Minibinder design against a bacterial HEPN domain-containing protein

This site on a bacterial HEPN domain-containing protein poses a problem of mixed chemistry. Its mostly helical surface sets a few hydrophobic side chains among many acidic and basic ones, so a binder must cover nonpolar patches without stranding the charges beside them. All structures and outcomes here are model predictions, untested by experiment.

Target sequence: MTSEQEALIAKAERSLAAAKTLHAEKHPDFAISRLYYAMFYLAEALLLGDGLTFSRHSAVIAAFGKHFAKTARLPAEYHLFLREAQDMRNLGDYDTGATLTEADSAEQLRRADDFLQVAQRFLDDMSKR

Starting binder, 63 residues: EDEDEDEIEDWELEEFIKYLKKEAKRAGVDAKEMEREIRSIGDRKEAFKLYMLYMRILKKLEQ

Here is the predicted structure of the unmutated complex.
Amino acid sequence: MTSEQEALIAKAERSLAAAKTLHAEKHPDFAISRLYYAMFYLAEALLLGDGLTFSRHSAVIAAFGKHFAKTARLPAEYHLFLREAQDMRNLGDYDTGATLTEADSAEQLRRADDFLQVAQRFLDDMSKR
Amino acid sequence: EDEDEDEIEDWELEEFIKYLKKEAKRAGVDAKEMEREIRSIGDRKEAFKLYMLYMRILKKLEQ
């Protein structure tokens, strides 16, 4: 891995850690926001391994889908998880009738933690090649 | 908001429906009507919003 990829993974790890605290303190909307960023940084780190960077969140999410999910380089569910995380973050940021629950943030925690492990394993395997 | 959105492709719609069926099975619910309704929407972004609505309903039923 490059130092830039390592920095993105570190950002994902810090975001995940923050989300665990927010979830434990019963702030599911804040936890979900951090979990979106955790997954987003993982997608950026993976794309950077292909030499790809983007300035817009939507471009990162679309490129991750096309380069890793559509091609089956990673299980397609991680792209779905990232799109759902984006939708849930947008809902929590702009909807005063908040529908995000502790069950929602618990599920997103499991998803982000799984994605972190898979992304790190993938990047480690690419470095050996 | 409009510039931060992109087109959802056909392969993505298939993944939504695959995951919906998985969650419906966990909830003990037949996904057939939900799938049909999602597929009937021409705008894939609106189809994704309906998918998210059904996922929230299915999660409540699993309680």

The binder starts with an acidic N-terminal loop and presents helices 1 and 3 to the target. On helix 1, W11 lies against target G65, A69, K70 and H79, while F16 and Y19 meet target L80. On helix 3, F48, Y51 and M52 gather around target E84. Every swap is in the binder, and each step is compared with the running best.

Step 1. Y19Q with E23Y is computed to be favorable. On helix 1, Q19 keeps contact with target L80 but gives up the tyrosine's contacts with F81 and R111. E23 had no steady partner, whereas Y23 rests on target E107 and hydrogen-bonds to E107 and R111. A hydroxyl that both donates and accepts plausibly suits this acid-base pair. Both swaps carry forward.

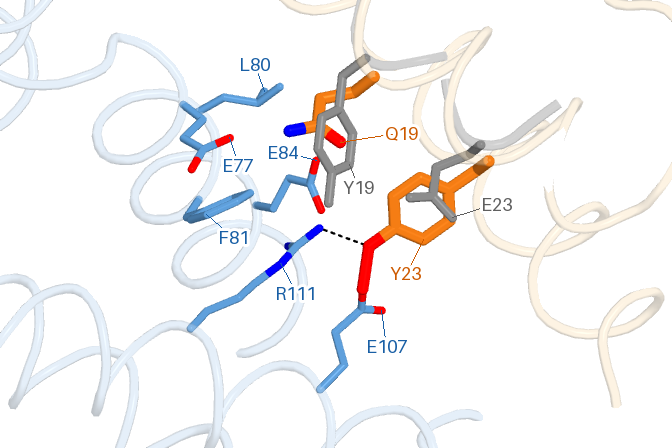
Y19Q and E23Y near target L80, F81, E107 and R111, with old side chains gray, new ones orange and target residues blue. Dashes in these pictures mark polar contacts in a single prediction; the text counts only contacts that most of the models share.

Step 2. E12K, F48L and M55S together score far below the running best. The model cannot place this variant reliably, so no new contacts can be read. E12 had paired with target R83, which a lysine would be expected to repel, and F48 had covered R83 and D87. M55 had no steady partner. All are discarded.

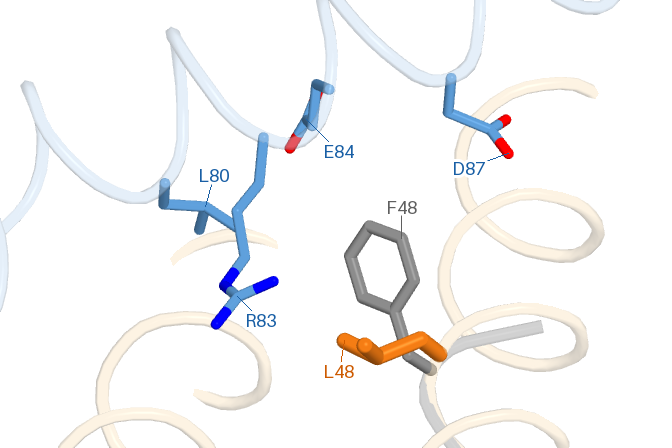
F48L, laid onto the earlier pose, beside target L80, R83, E84 and D87.

Step 3. With D4E, computed binding goes up. The loop aspartate had no lasting contact, but the glutamate forms a salt bridge with target K66 and lies against F54 and A63. One extra methylene probably supplies the reach. E4 stays.

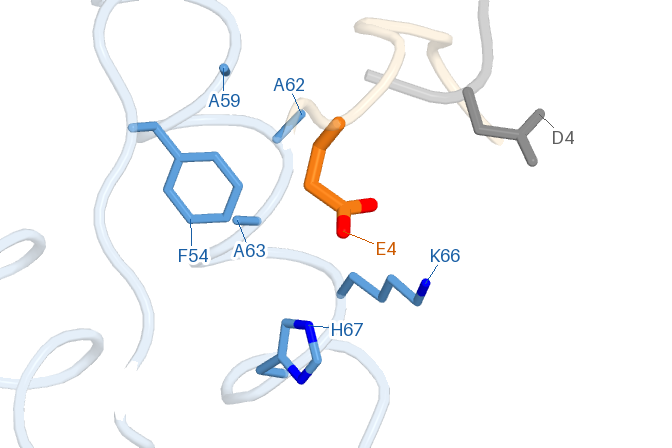
D4E near target F54, A63 and K66, with the old binder laid onto the new pose.

Step 4. D2G plus E3T gives a poorer predicted binder. Position 2 only grazes the target either way, while T3 loses the glutamate's hydrogen bond to target S55. Binder D6 also loses its salt bridge to target R83, so the loop may be less well anchored. Neither swap is kept.

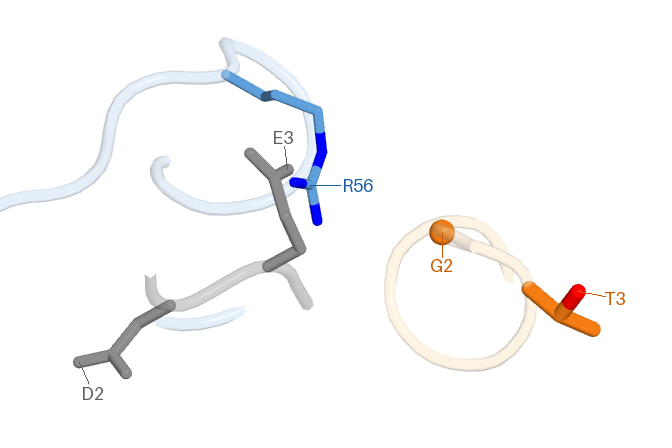
D2G and E3T near target R56, with the old binder laid onto the new pose.

Step 5. F16Q with M55R scores above the running best. Q16 only brushes target L80, which the phenylalanine had covered. On helix 3, R55 replaces an unengaged methionine, forms salt bridges with target E84, D104 and E107, and touches M88. This acidic cluster plausibly rewards a cation despite nearby target R111. Both carry forward.

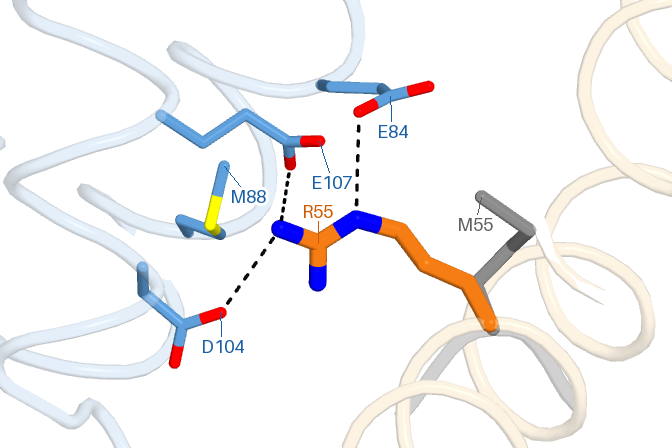
M55R among target E84, M88, D104 and E107.

Step 6. E15P, Q16M and K49R make the design more likely to bind, by the model. P15, early in helix 1, keeps the contacts with target A76, E77 and L80 while removing an acid next to E77. M16 restores nonpolar contact with L80, and position 49 still has no steady partner. Less repulsion and better packing may both contribute. All three stay.

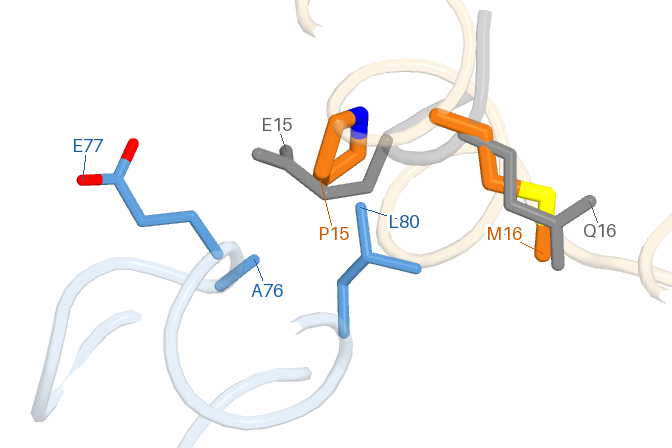
E15P and Q16M against target A76, E77 and L80.

Step 7. E3Y leaves computed binding about level. Neither side chain holds a steady contact from this loop position, and the running best stands.

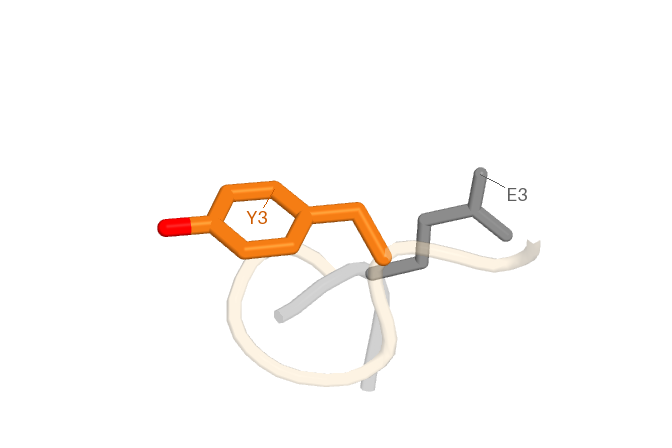
E3Y, with no target residue close enough to draw.

Step 8. P15R is computed to be strongly unfavorable. The arginine gains a salt bridge with target E77 but loses the proline's contact with L80, and binder Q19 comes off target F81. Compact nonpolar packing seems to be worth more here than an ion pair. P15 remains.

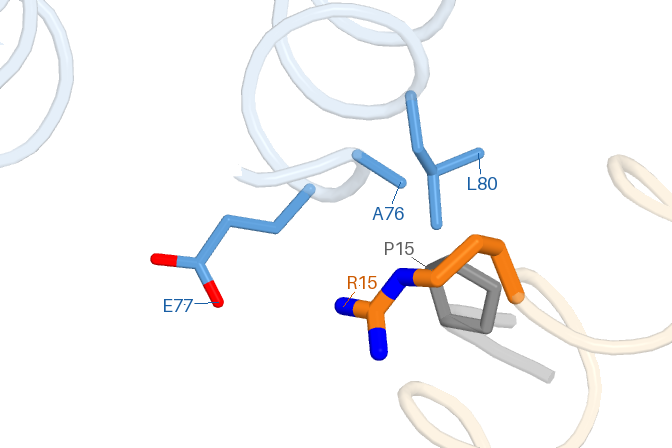
P15R beside target A76, E77 and L80.

Step 9. F48A, Y51F and M52E yield a much poorer predicted binder. On helix 3, A48 loses the ring's contacts with target L80, R83 and D87. F51 still sits on target L80 and E84 but cannot hydrogen-bond to E84, and E52 brings a negative charge near D87. Any of these could hurt, and all are dropped.

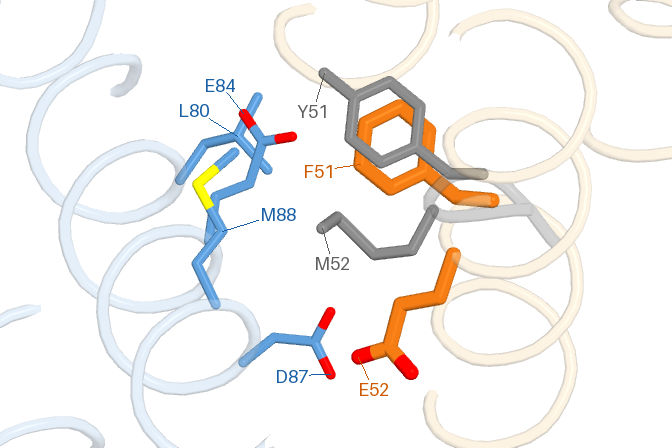
Y51F and M52E near target L80, E84, D87 and M88.

Step 10. With Q19L and Y23F, computed binding goes down sharply. L19 touches target L80 but loses the contact with F81 and the hydrogen bond that Q19 now makes to R111. F23 no longer holds target E107 or R111. This charged patch appears to need polar partners, so Q19 and Y23 stay.

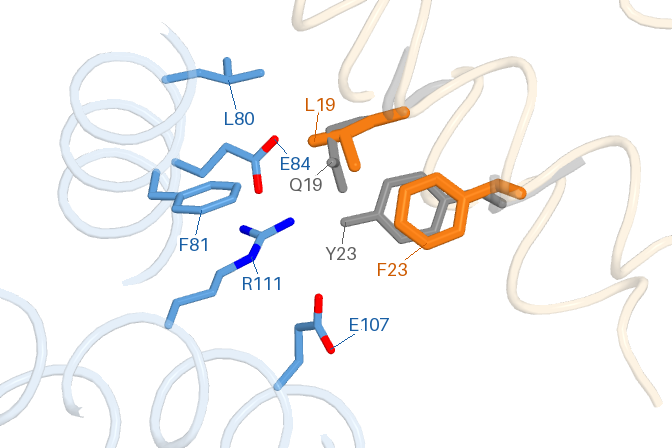
Q19L and Y23F near target L80, F81, E107 and R111.

Step 11. E3Y, S40K and R55K together give a better predicted binder. This time Y3 rests on target A62 and hydrogen-bonds to H79, and binder D2 settles against target S58 and A59. K40, on helix 2, has no steady contact, like the serine before it. K55 keeps the salt bridges to target E84 and E107 but gives up D104 and M88. Since E3Y alone made little difference, the gain seems to need at least one of the other swaps. All carry forward.

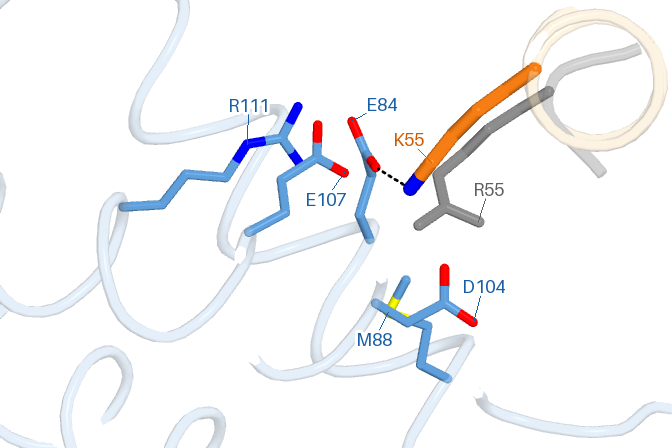
R55K among target E84, M88, D104, E107 and R111.

Step 12. E9N, Y51R and R56H score far below the running best. The binder takes a different pose, without the salt bridges from E9 to target K70 and from its own R56 to target D104. R51 only skims target D87, whereas the tyrosine held L80 and E84. The losses cannot be weighed separately, and the set is discarded.

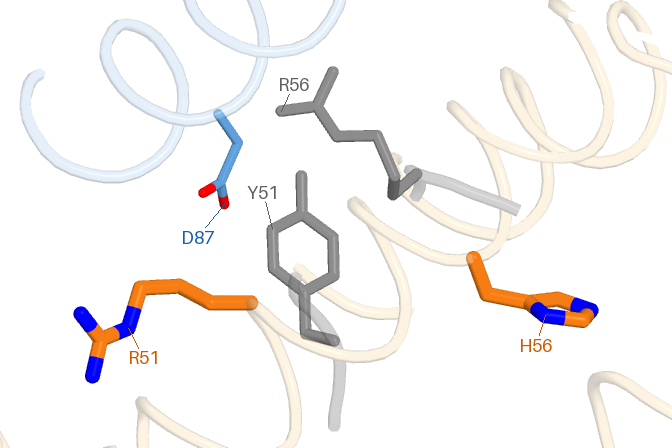
Y51R and R56H with target D87, the old binder laid onto the new pose.

Step 13. Y51M alone makes the design much less likely to bind, by the model. Methionine still touches target E84 but loses the hydrogen bond to it and the contact with L80. Binder D2 also leaves target S58 and A59. Tyrosine probably fits by offering a nonpolar ring and a polar tip at once, and it is retained.

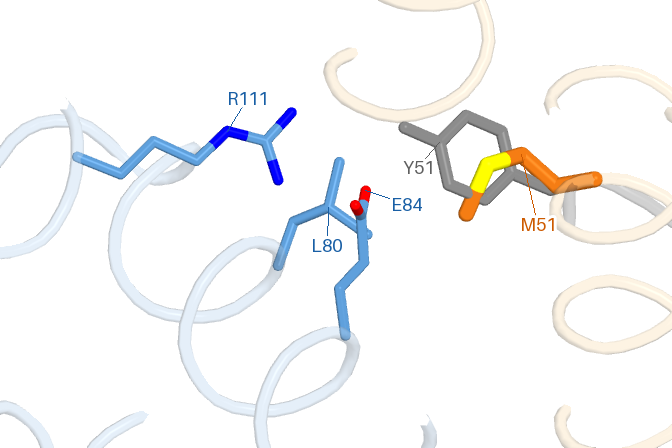
Y51M near target L80, E84 and R111.

Step 14. Y23W is computed to be unfavorable. The indole makes only glancing contact with target E107, and the hydrogen bonds to E107 and R111 disappear. A larger ring apparently cannot replace a well-placed hydroxyl, so Y23 stays.

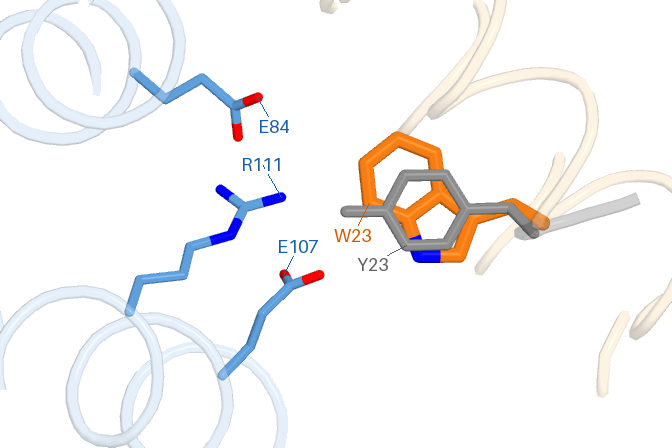
Y23W near target E84, E107 and R111.

Step 15. Y23H with F48I is a far poorer predicted binder. The pose shifts, and H23 holds neither target E107 nor R111. I48 keeps only target R83, whereas phenylalanine also spanned L80, E84 and D87. Both replacements may lack the reach, and neither is kept.

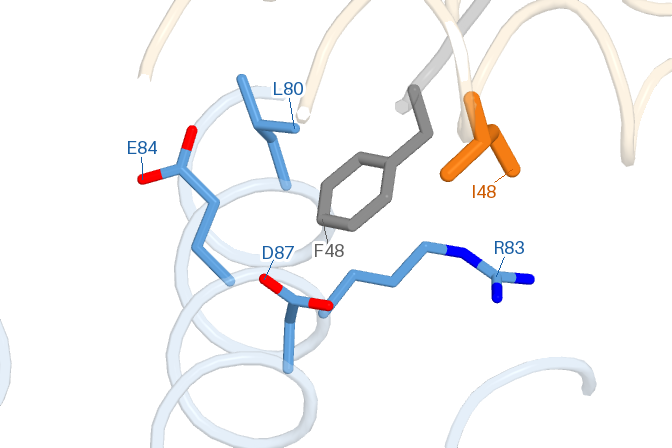
F48I beside target L80, R83, E84 and D87.

Step 16. P15Y, Q19E and Y23E send computed binding steeply down. In a shifted pose, Y15 keeps the proline's partners and adds a hydrogen bond to the backbone of target E77. E19 touches target L80 instead of F81 and R111, and E23 finds no steady partner. Losing the hold on target E107 and R111 may outweigh the new bond. All are dropped.

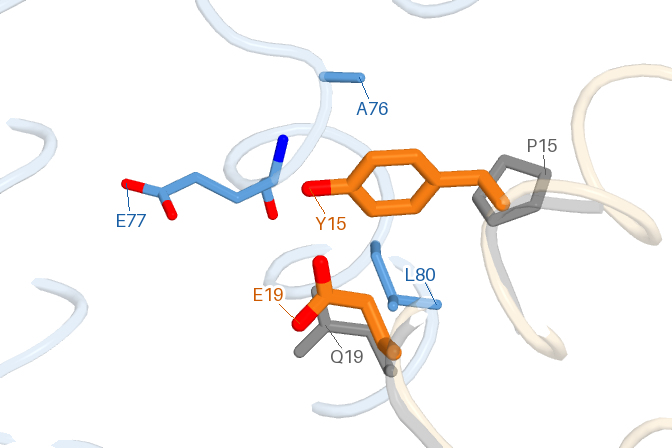
P15Y and Q19E near target A76, E77 and L80, with the old binder laid onto the new pose.

Step 17. Y3E, Q19R and K55M are computed to be highly unfavorable. E3 lets go of target A62 and H79, and M55 loses the salt bridges to target E84 and E107. R19 takes over those acids but puts a positive charge near target R111, the glutamine's hydrogen-bond partner. The new ion pairs seem not to compensate, and the running best stands.

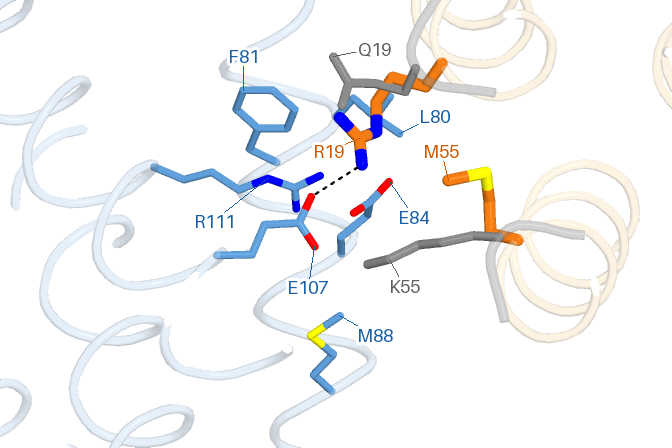
Q19R and K55M near target F81, E84, E107 and R111.

Step 18. W11R with Y51G scores far below the running best. No reliable binding position emerges. The pair removes the indole lying over target G65, A69, K70 and H79 along with the ring on L80 and E84. Y51 is already sensitive alone, so the share due to W11 is unknown. Both aromatics remain.

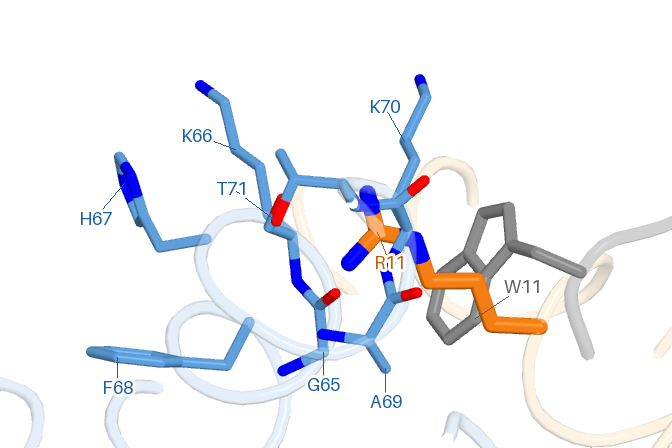
W11R, laid onto the earlier pose, near target G65, A69 and K70.

Step 19. With E9Q, computed binding is essentially unchanged. The neutral amide loses the loop's salt bridge to target K70, which suggests that this pair contributes little. E9 is left in place.

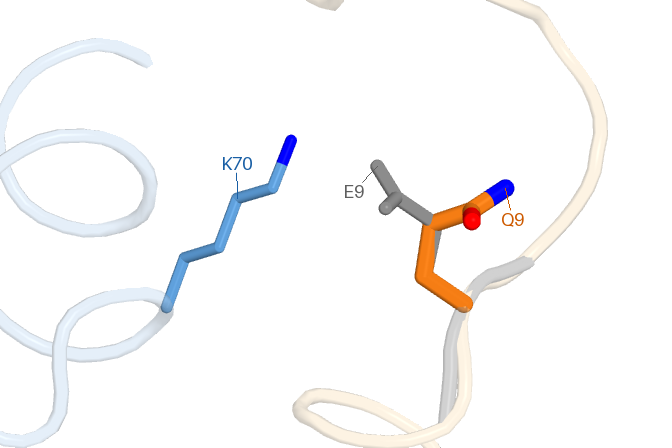
E9Q beside target K70.

The design from step 11 is the best overall, a far better predicted binder than the start, with a confidently modelled interface.

Final binder: EDYEEDEIEDWELEPMIKQLKKYAKRAGVDAKEMEREIRKIGDRKEAFRLYMLYKRILKKLEQ

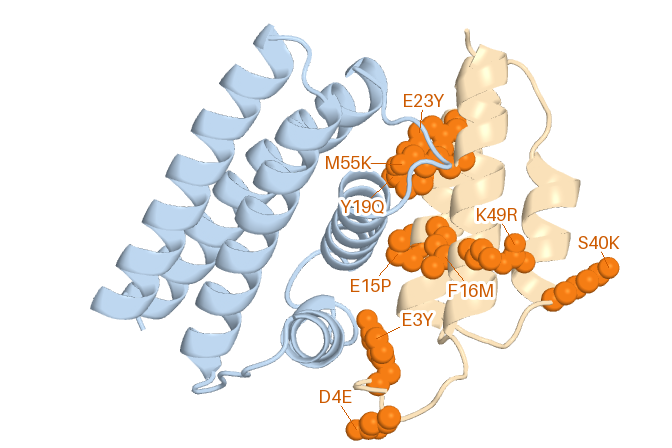
The final complex, with the target pale blue, the binder pale orange and side chains that differ from the start as orange spheres.

The predictions favor a binder that covers target L80 and answers the surrounding charges. Single swaps give the clearest support for tyrosine at binder position 51, spanning target L80 and E84, and at 23, linking E107 and R111. They also favor compact proline over arginine at 15, and glutamate over aspartate at 4, within reach of target K66.

Evidence from combined swaps is less direct. It favors keeping the broad rings of W11 and F48, nonpolar M16 on target L80, a neutral amide at 19 facing target R111, and lysine or arginine at 55 facing target E84 and E107. Binder R56 and K59 add further cations beside target D104. Y3 engages the target only in some contexts, and the charge on E9 appears dispensable.

The predictions argue against replacing either key tyrosine, shrinking F48, placing an acid near target D87, or trading contact with target L80 for a salt bridge at position 15.